# Side-chain requirements of a nanobody against a *Mesorhizobium* DUF982 protein

The target was a DUF982 domain-containing protein from *Mesorhizobium*: MHDRMFFTPVAVTVGAGHKRMIASLFDMHEFLTEFPPSRRRLSYGAAVKACEAARAGDISTEAARDALITFAVTAGVLWPAAQPAVSVKPVARGFGGYAA

The starting binder was a nanobody of 126 residues: QVQLQESGGGLVQAGGSLRLSCAASGRNFRVELMGWYRQAPGKEREFVAVISRNGSIPYADSVKGRFTISRDNAKNTVYLQMNSLKPEDTAVYYCAAWVLYYSGSSDYPGPLAQYWGQGTQVTVSS

Folding the sequences together gives this model.
Amino acid sequence: MHDRMFFTPVAVTVGAGHKRMIASLFDMHEFLTEFPPSRRRLSYGAAVKACEAARAGDISTEAARDALITFAVTAGVLWPAAQPAVSVKPVARGFGGYAA
Amino acid sequence: QVQLQESGGGLVQAGGSLRLSCAASGRNFRVELMGWYRQAPGKEREFVAVISRNGSIPYADSVKGRFTISRDNAKNTVYLQMNSLKPEDTAVYYCAAWVLYYSGSSDYPGPLAQYWGQGTQVTVSS
Repeated sequence: MHDRMFFTPVAVTVGAGHKRMIASLFDMHEFLTEFPPSRRRLSYGAAVKACEAARAGDISTEAARDALITFAVTAGVLWPAAQPAVSVKPVARGFGGYAA
Repeated sequence: QVQLQESGGGLVQAGGSLRLSCAASGRNFRVELMGWYRQAPGKEREFVAVISRNGSIPYADSVKGRFTISRDNAKNTVYLQMNSLKPEDTAVYYCAAWVLYYSGSSDYPGPLAQYWGQGTQVTVSS
């Protein structure tokens, strides 16, 4: 039995701006556990609870993925943070990298 | 391409209510997350609230208890009910959506594409 996999991985920014693919509940758990305590705001707690509930079988794996996306957006770590050719960058101004 | 259309802004007295709507339209996409940001004159755009496909709902602290976000997944539409409005809520409110496009290959995931609406003015008078 393999780890519970997402149908579509979520790309996030970690560390010094590196791309990480979060493709499973295991990857999600690792990402959340490594996330700096000083930046754990907004949806962090909900993402942790969703990951735990999905691992327990209480909610679907896709519902946990949903909570991960919500956290990544509100924390400003969704990849890519880069802007397209248009110069206006209102949302991508989230703080992509985070302090270790 | 996805287009976002806001409606429901306007002028209201302090203590009043407004309801904003935003509809996403386009082809071959799935909305993963929708929500609202706002920008007051001379300030940075700030997060207000988002709602996911499965109903996860973070709010900014400044609006908790007064604003309620909801969505109609069948219509790809998000709503923001704003109650107990204050002059400090005066801003242009922008709809935002994060979507997944079908790329012609279901095995080739890409990053979520982000879209903004044109904004709707909310003005709260004293």

The site centred on a helical stretch of the target, running from charged Glu62, Arg65 and Asp66 to the less polar Ile69, Thr70, Val73 and Thr74, with loop residues Thr8, Leu42 and Leu78 alongside. Numbering is sequential along each chain and follows no antibody scheme. No design was made or assayed, and all structures and binding effects were computed. Each change was applied to the best design so far, termed the incumbent.

## 1. Q114P

Binder Gln114, in CDR3, only grazed target Ala92. What Q114P did, in essence, was leave predicted binding as it was. Proline met target Pro80 in a shifted pose, apparently to no net benefit, and the starting design remained the incumbent.

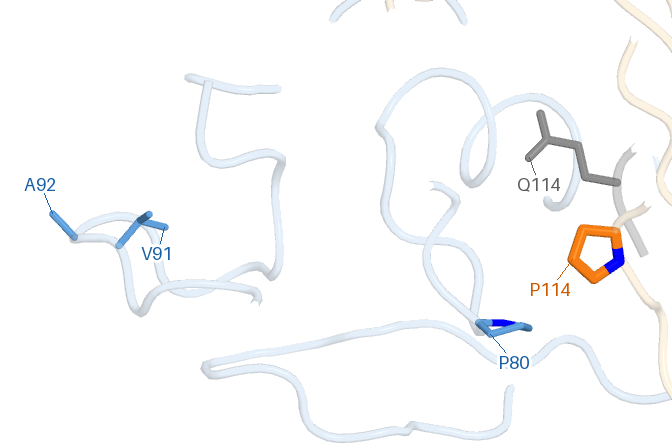
Q114P is shown with target Pro80, Val91 and Ala92, with the old side chain gray, the new one orange and target residues blue. These views use one predicted model apiece and draw its polar contacts as dashes; only those that persist from model to model count as bonds in the text.

## 2. Q114R

The same glutamine, at the edge of target Ala92, was next replaced by arginine. Swapping in Q114R left the nanobody a stronger predicted binder, and this design became the incumbent. The pose moved, but arginine found no stable partner, so the contacts did not explain the gain.

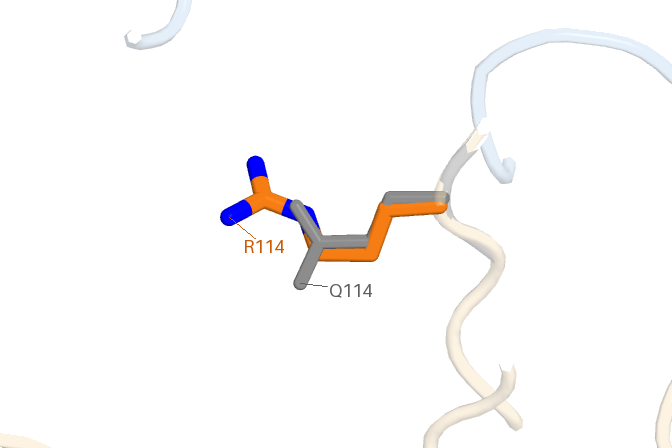
Q114R is shown with the old binder laid onto the new pose and no target residue close enough to draw.

## 3. S52K

Binder Ser52, in CDR2, formed a hydrogen bond to target Asp66. With S52K present, the modelled hold on the target loosened sharply. No reliable pose emerged. Although lysine complements aspartate in charge, it was probably too long for the space serine occupied.

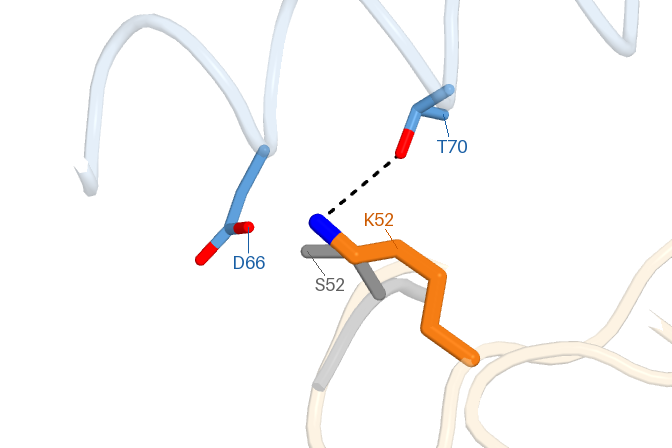
S52K is shown with target Asp66 and Thr70.

## 4. S52R

Arginine was then tried in place of the serine bonded to target Asp66. Relative to the incumbent, S52R made the predicted interaction far weaker. The binder again could not be placed with confidence, suggesting that small size mattered more here than opposite charge.

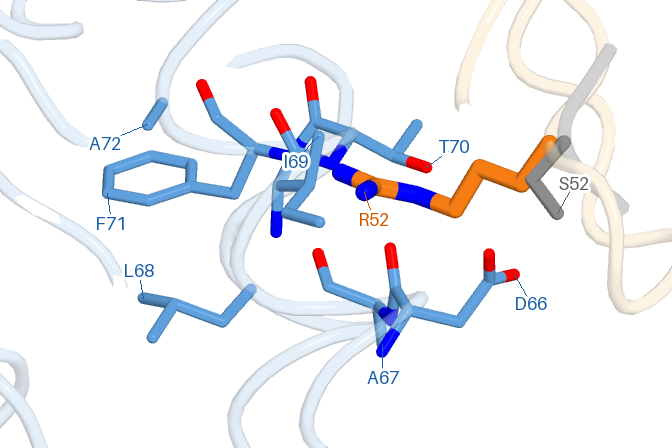
S52R is laid onto the earlier pose, with target residues Asp66 to Ala72.

## 5. L33M

Binder Leu33, in CDR1, rested against target Ile69, Thr70 and Val73. The effect of L33M was to reduce predicted binding. Methionine reached the same residues in a shifted pose, so the contacts offered no explanation, though branched leucine may have fitted the helix more snugly.

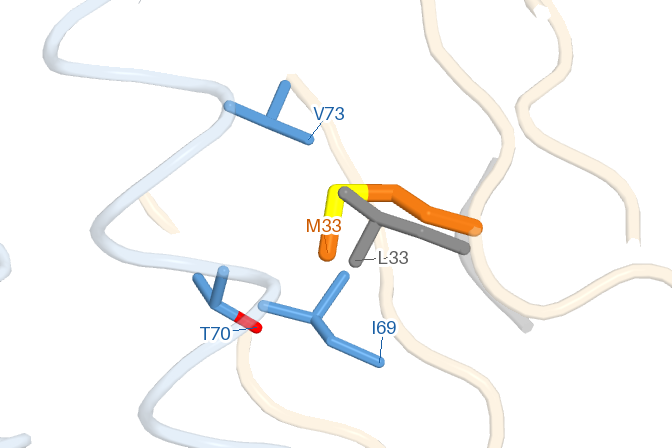
L33M is shown with target Ile69, Thr70 and Val73.

## 6. Y101V

Binder Tyr101, in CDR3, had no consistent contact with the target. Introducing Y101V gave an about equally good predicted binder, and the incumbent stood. Valine was likewise unengaged, which suggested that the ring had contributed little.

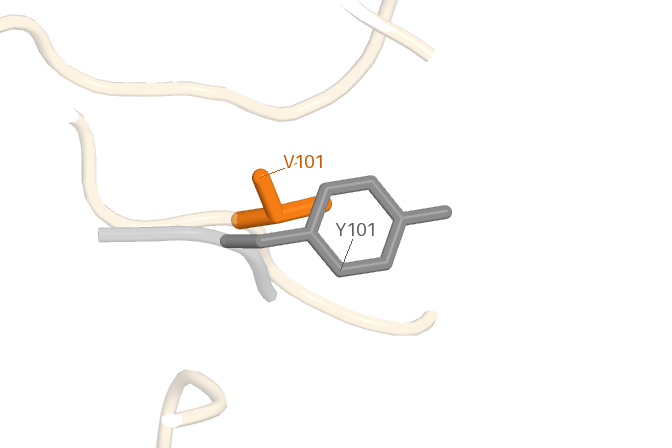
Y101V is shown with the old binder laid onto the new pose and no target residue within drawing range.

## 7. L33W

Tryptophan replaced binder Leu33, which lay against target Ile69, Thr70 and Val73. Once L33W was present, the computed hold loosened greatly. No dependable pose remained, probably because the bulky indole could not fit where leucine met the helix.

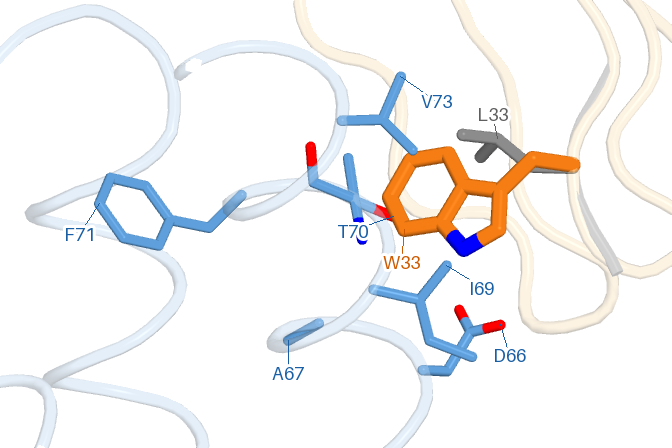
L33W is laid onto the earlier pose, with target residues including Ile69, Thr70 and Val73.

## 8. P109L

Binder Pro109, in CDR3, lacked a lasting target contact. Compared with the incumbent, P109L made the predicted interaction stronger, and it was carried forward with Q114R. Leucine had no steady partner either, but the pose shifted and binder Pro58 gained contact with target Leu42. Removing proline's backbone constraint may have let the binder settle differently.

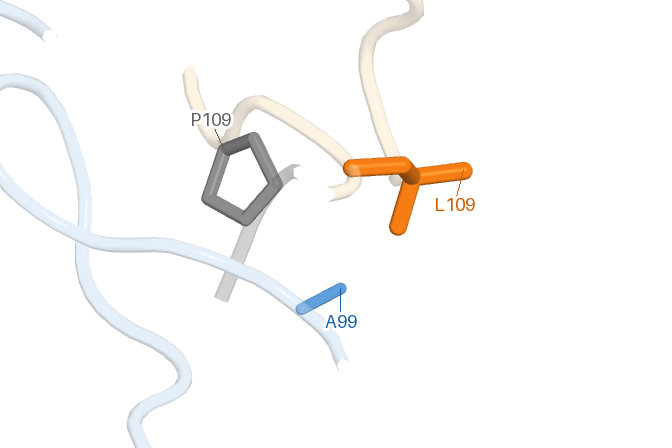
P109L is shown with target Ala99, the old binder laid onto the new pose.

## 9. W98L

Binder Trp98, in CDR3, lay against target Val73 and Leu78. What W98L did was reduce predicted binding. Leucine kept only Leu78, and binder Glu32, Leu33 and Leu112 lost their packing against target Ile69, Thr70 and Leu78, respectively. The large ring probably helped seat the surrounding interface.

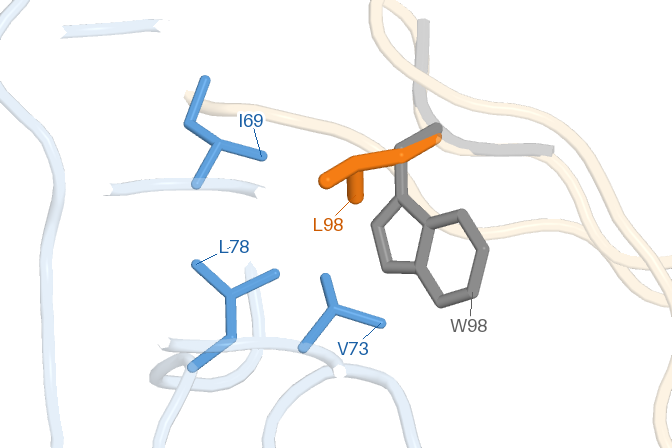
W98L is shown with target Ile69, Val73 and Leu78, the old binder laid onto the new pose.

## 10. N54Y

Binder Asn54, in CDR2, leaned on target Asp66. Swapping in N54Y produced a stronger predicted binder, which became the incumbent. Tyrosine spanned target Glu62, Ala63 and Asp66 and made a backbone hydrogen bond to Asp66. This broader coverage presumably outweighed the loss of contact between binder Leu33 and target Ile69.

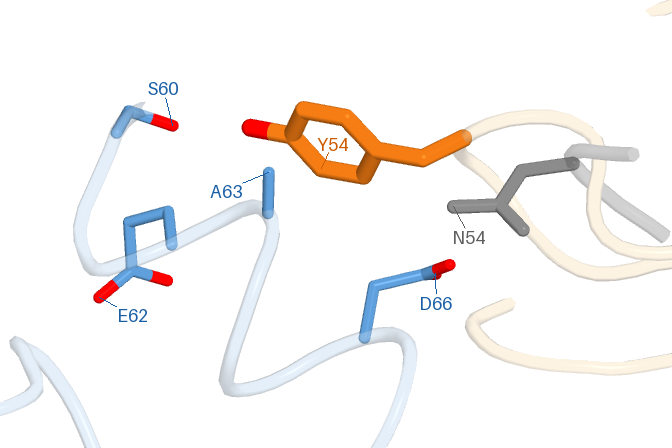
N54Y is shown with target Ser60, Glu62, Ala63 and Asp66.

## 11. Y59D

Binder Tyr59, in CDR2, only brushed target Leu42. With Y59D in place, the modelled hold loosened markedly. Aspartate brushed the same residue in a shifted pose, leaving the loss unexplained by direct contacts. Tyrosine may have supported the binder's own structure around CDR2.

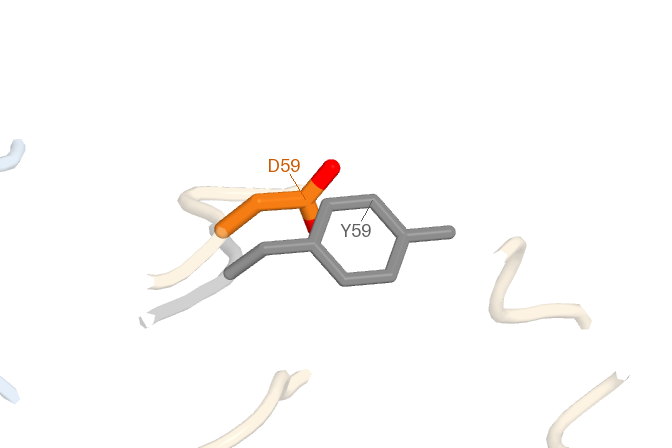
Y59D is shown with no target residue near enough to draw.

## 12. L100Q

Binder Leu100, in CDR3, sat against target Thr8. Relative to the incumbent, L100Q made the predicted interaction neither clearly stronger nor weaker, and leucine was kept. Glutamine merely skimmed target Thr8 and Arg65, implying that close hydrophobic packing here was dispensable.

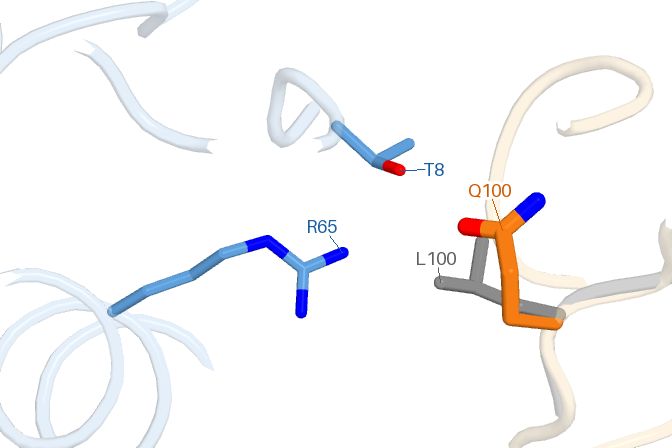
L100Q is shown with target Thr8 and Arg65, the old binder laid onto the new pose.

## 13. E32M

Binder Glu32, in CDR1, formed a salt bridge with target Arg65 and touched Ile69. The effect of E32M was to cut predicted binding severely. The complex had no trustworthy pose. Methionine offers nonpolar surface but cannot pair with arginine's charge, so loss of the salt bridge was the likely cause.

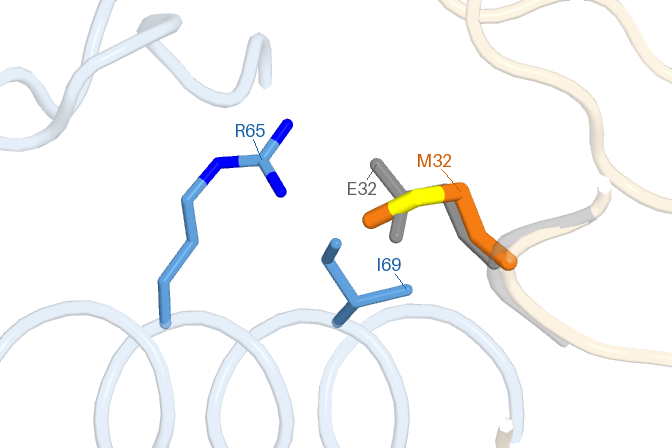
E32M is laid onto the earlier pose, with target Arg65 and Ile69.

## 14. Y54F

Binder Tyr54 covered target Glu62, Ala63 and Asp66. Introducing Y54F left an about equally good predicted binder, and tyrosine stayed. Phenylalanine preserved these contacts and the backbone hydrogen bond, while binder Tyr108 reached target Thr8. The hydroxyl therefore seemed unnecessary.

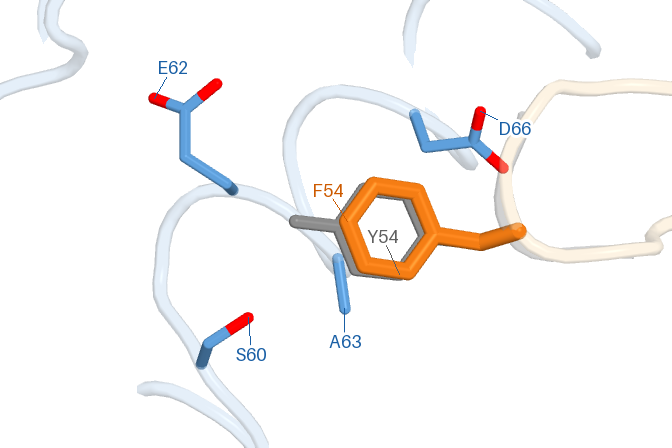
Y54F is shown with target Ser60, Glu62, Ala63 and Asp66, the old binder laid onto the new pose.

## 15. P111T

Binder Pro111, in CDR3, made glancing contact with target Ala11. With P111T present, the computed hold stayed much the same, and the incumbent was retained. Threonine lightly touched target Lys19 and Trp79 instead, apparently an even exchange of marginal contacts.

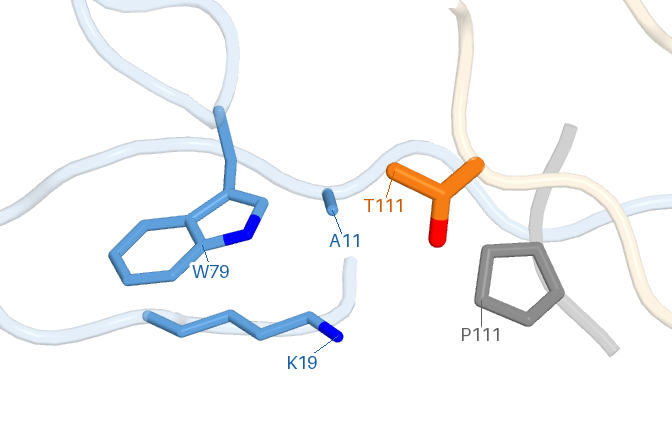
P111T is shown with target Ala11, Lys19 and Trp79.

## 16. L112R

Binder Leu112, in CDR3, nestled against target Ile69 and Leu78. Compared with the incumbent, L112R made the predicted interaction much weaker. No convincing pose was found, consistent with the cost of forcing a long, charged side chain onto a hydrophobic patch.

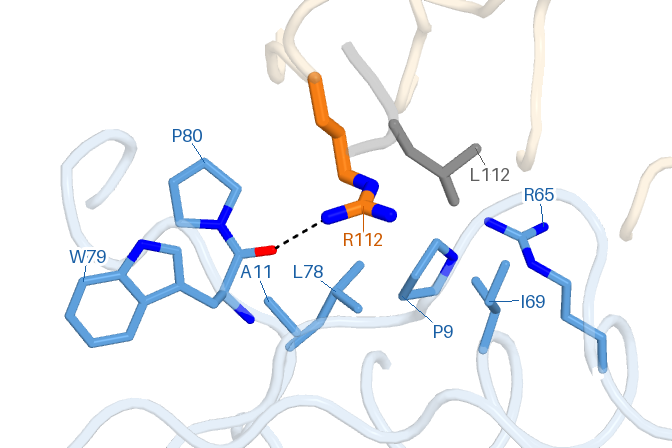
L112R is shown with target residues including Arg65, Ile69, Leu78 and Trp79.

## 17. P58N

Binder Pro58, in CDR2, contacted target Leu42, Thr70 and Thr74. What P58N did was reduce predicted binding greatly. Asparagine retained only Thr74, and binder Phe47 also lost target Leu42. Contacts gained by binder Leu33 with target Ile69 and binder Tyr115 with target Val88 did not compensate. Proline's rigid, nonpolar ring probably suited this surface better than an amide.

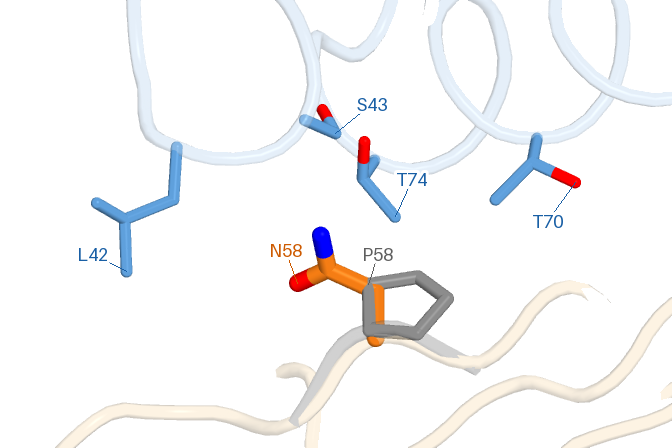
P58N is shown with target Leu42, Ser43, Thr70 and Thr74, the old binder laid onto the new pose.

## 18. R114A

Binder Arg114 by now grazed target Ala82. Swapping in R114A gave a comparably good predicted binder, and arginine was kept. Alanine made no persistent contact, suggesting that positive charge here was not required in this background.

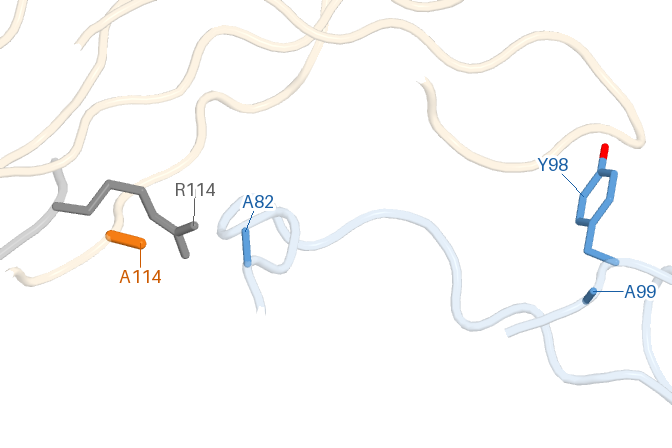
R114A is shown with target Ala82, Tyr98 and Ala99.

## 19. Y54M

Methionine replaced binder Tyr54, which lay across target Glu62, Ala63 and Asp66. With Y54M in place, the modelled hold was essentially unchanged, and the incumbent stood. Methionine reproduced the packing and the backbone hydrogen bond, so reach and nonpolar surface appeared to matter more than aromaticity.

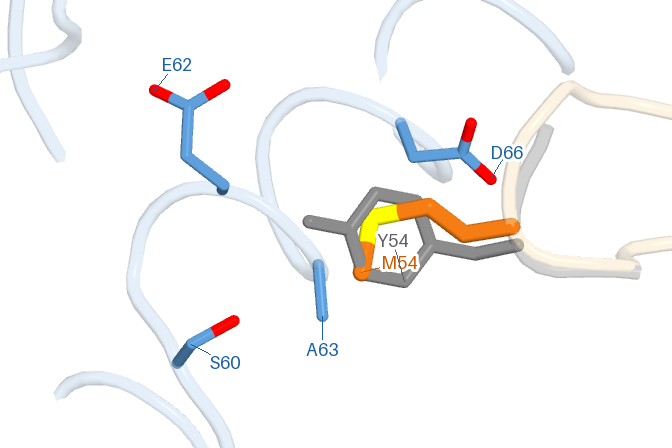
Y54M is shown with target Ser60, Glu62, Ala63 and Asp66.

## The final design and the target's preferences

The best design carried N54Y+P109L+Q114R. It was predicted to bind far better than the starting nanobody, and its interface was modelled with confidence.

Its sequence was: QVQLQESGGGLVQAGGSLRLSCAASGRNFRVELMGWYRQAPGKEREFVAVISRYGSIPYADSVKGRFTISRDNAKNTVYLQMNSLKPEDTAVYYCAAWVLYYSGSSDYLGPLARYWGQGTQVTVSS

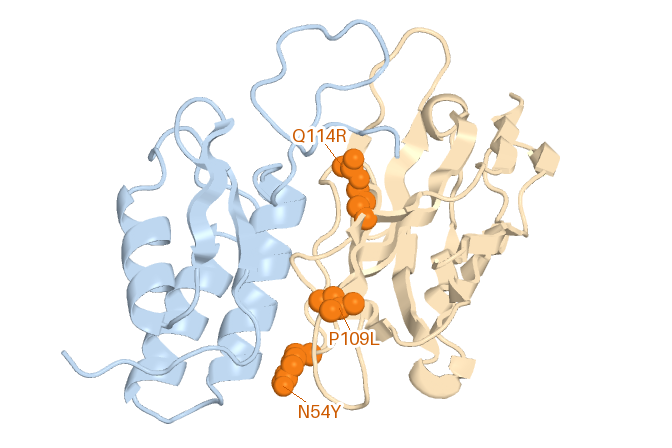
The final complex is shown with the target pale blue, the binder pale orange and the side chains that differ from the start as orange spheres.

At the charged end of the target helix, the predictions favored an acidic residue at binder position 32 to pair with Arg65, and a small hydrogen-bonding one at 52 to meet Asp66. Binder position 54 preferred a sizeable, largely nonpolar side chain, with tyrosine, phenylalanine and methionine serving about equally.

Across the more hydrophobic surface, they favored binder Leu33 against target Thr70 and Val73, Trp98 against Val73 and Leu78, Leu112 against Ile69 and Leu78, and Pro58 against Leu42, Thr70 and Thr74. Binder Tyr59 and Leu109 were also preferred despite little direct contact. Positions 100, 101 and 111 tolerated the changes tried, and at 114 arginine improved on glutamine but was later matched by alanine.

The predictions argued against long basic side chains at binder position 52, methionine or tryptophan at 33, removal of the charge at 32, a smaller residue at 98, and polar or charged replacements at 58, 59 and 112.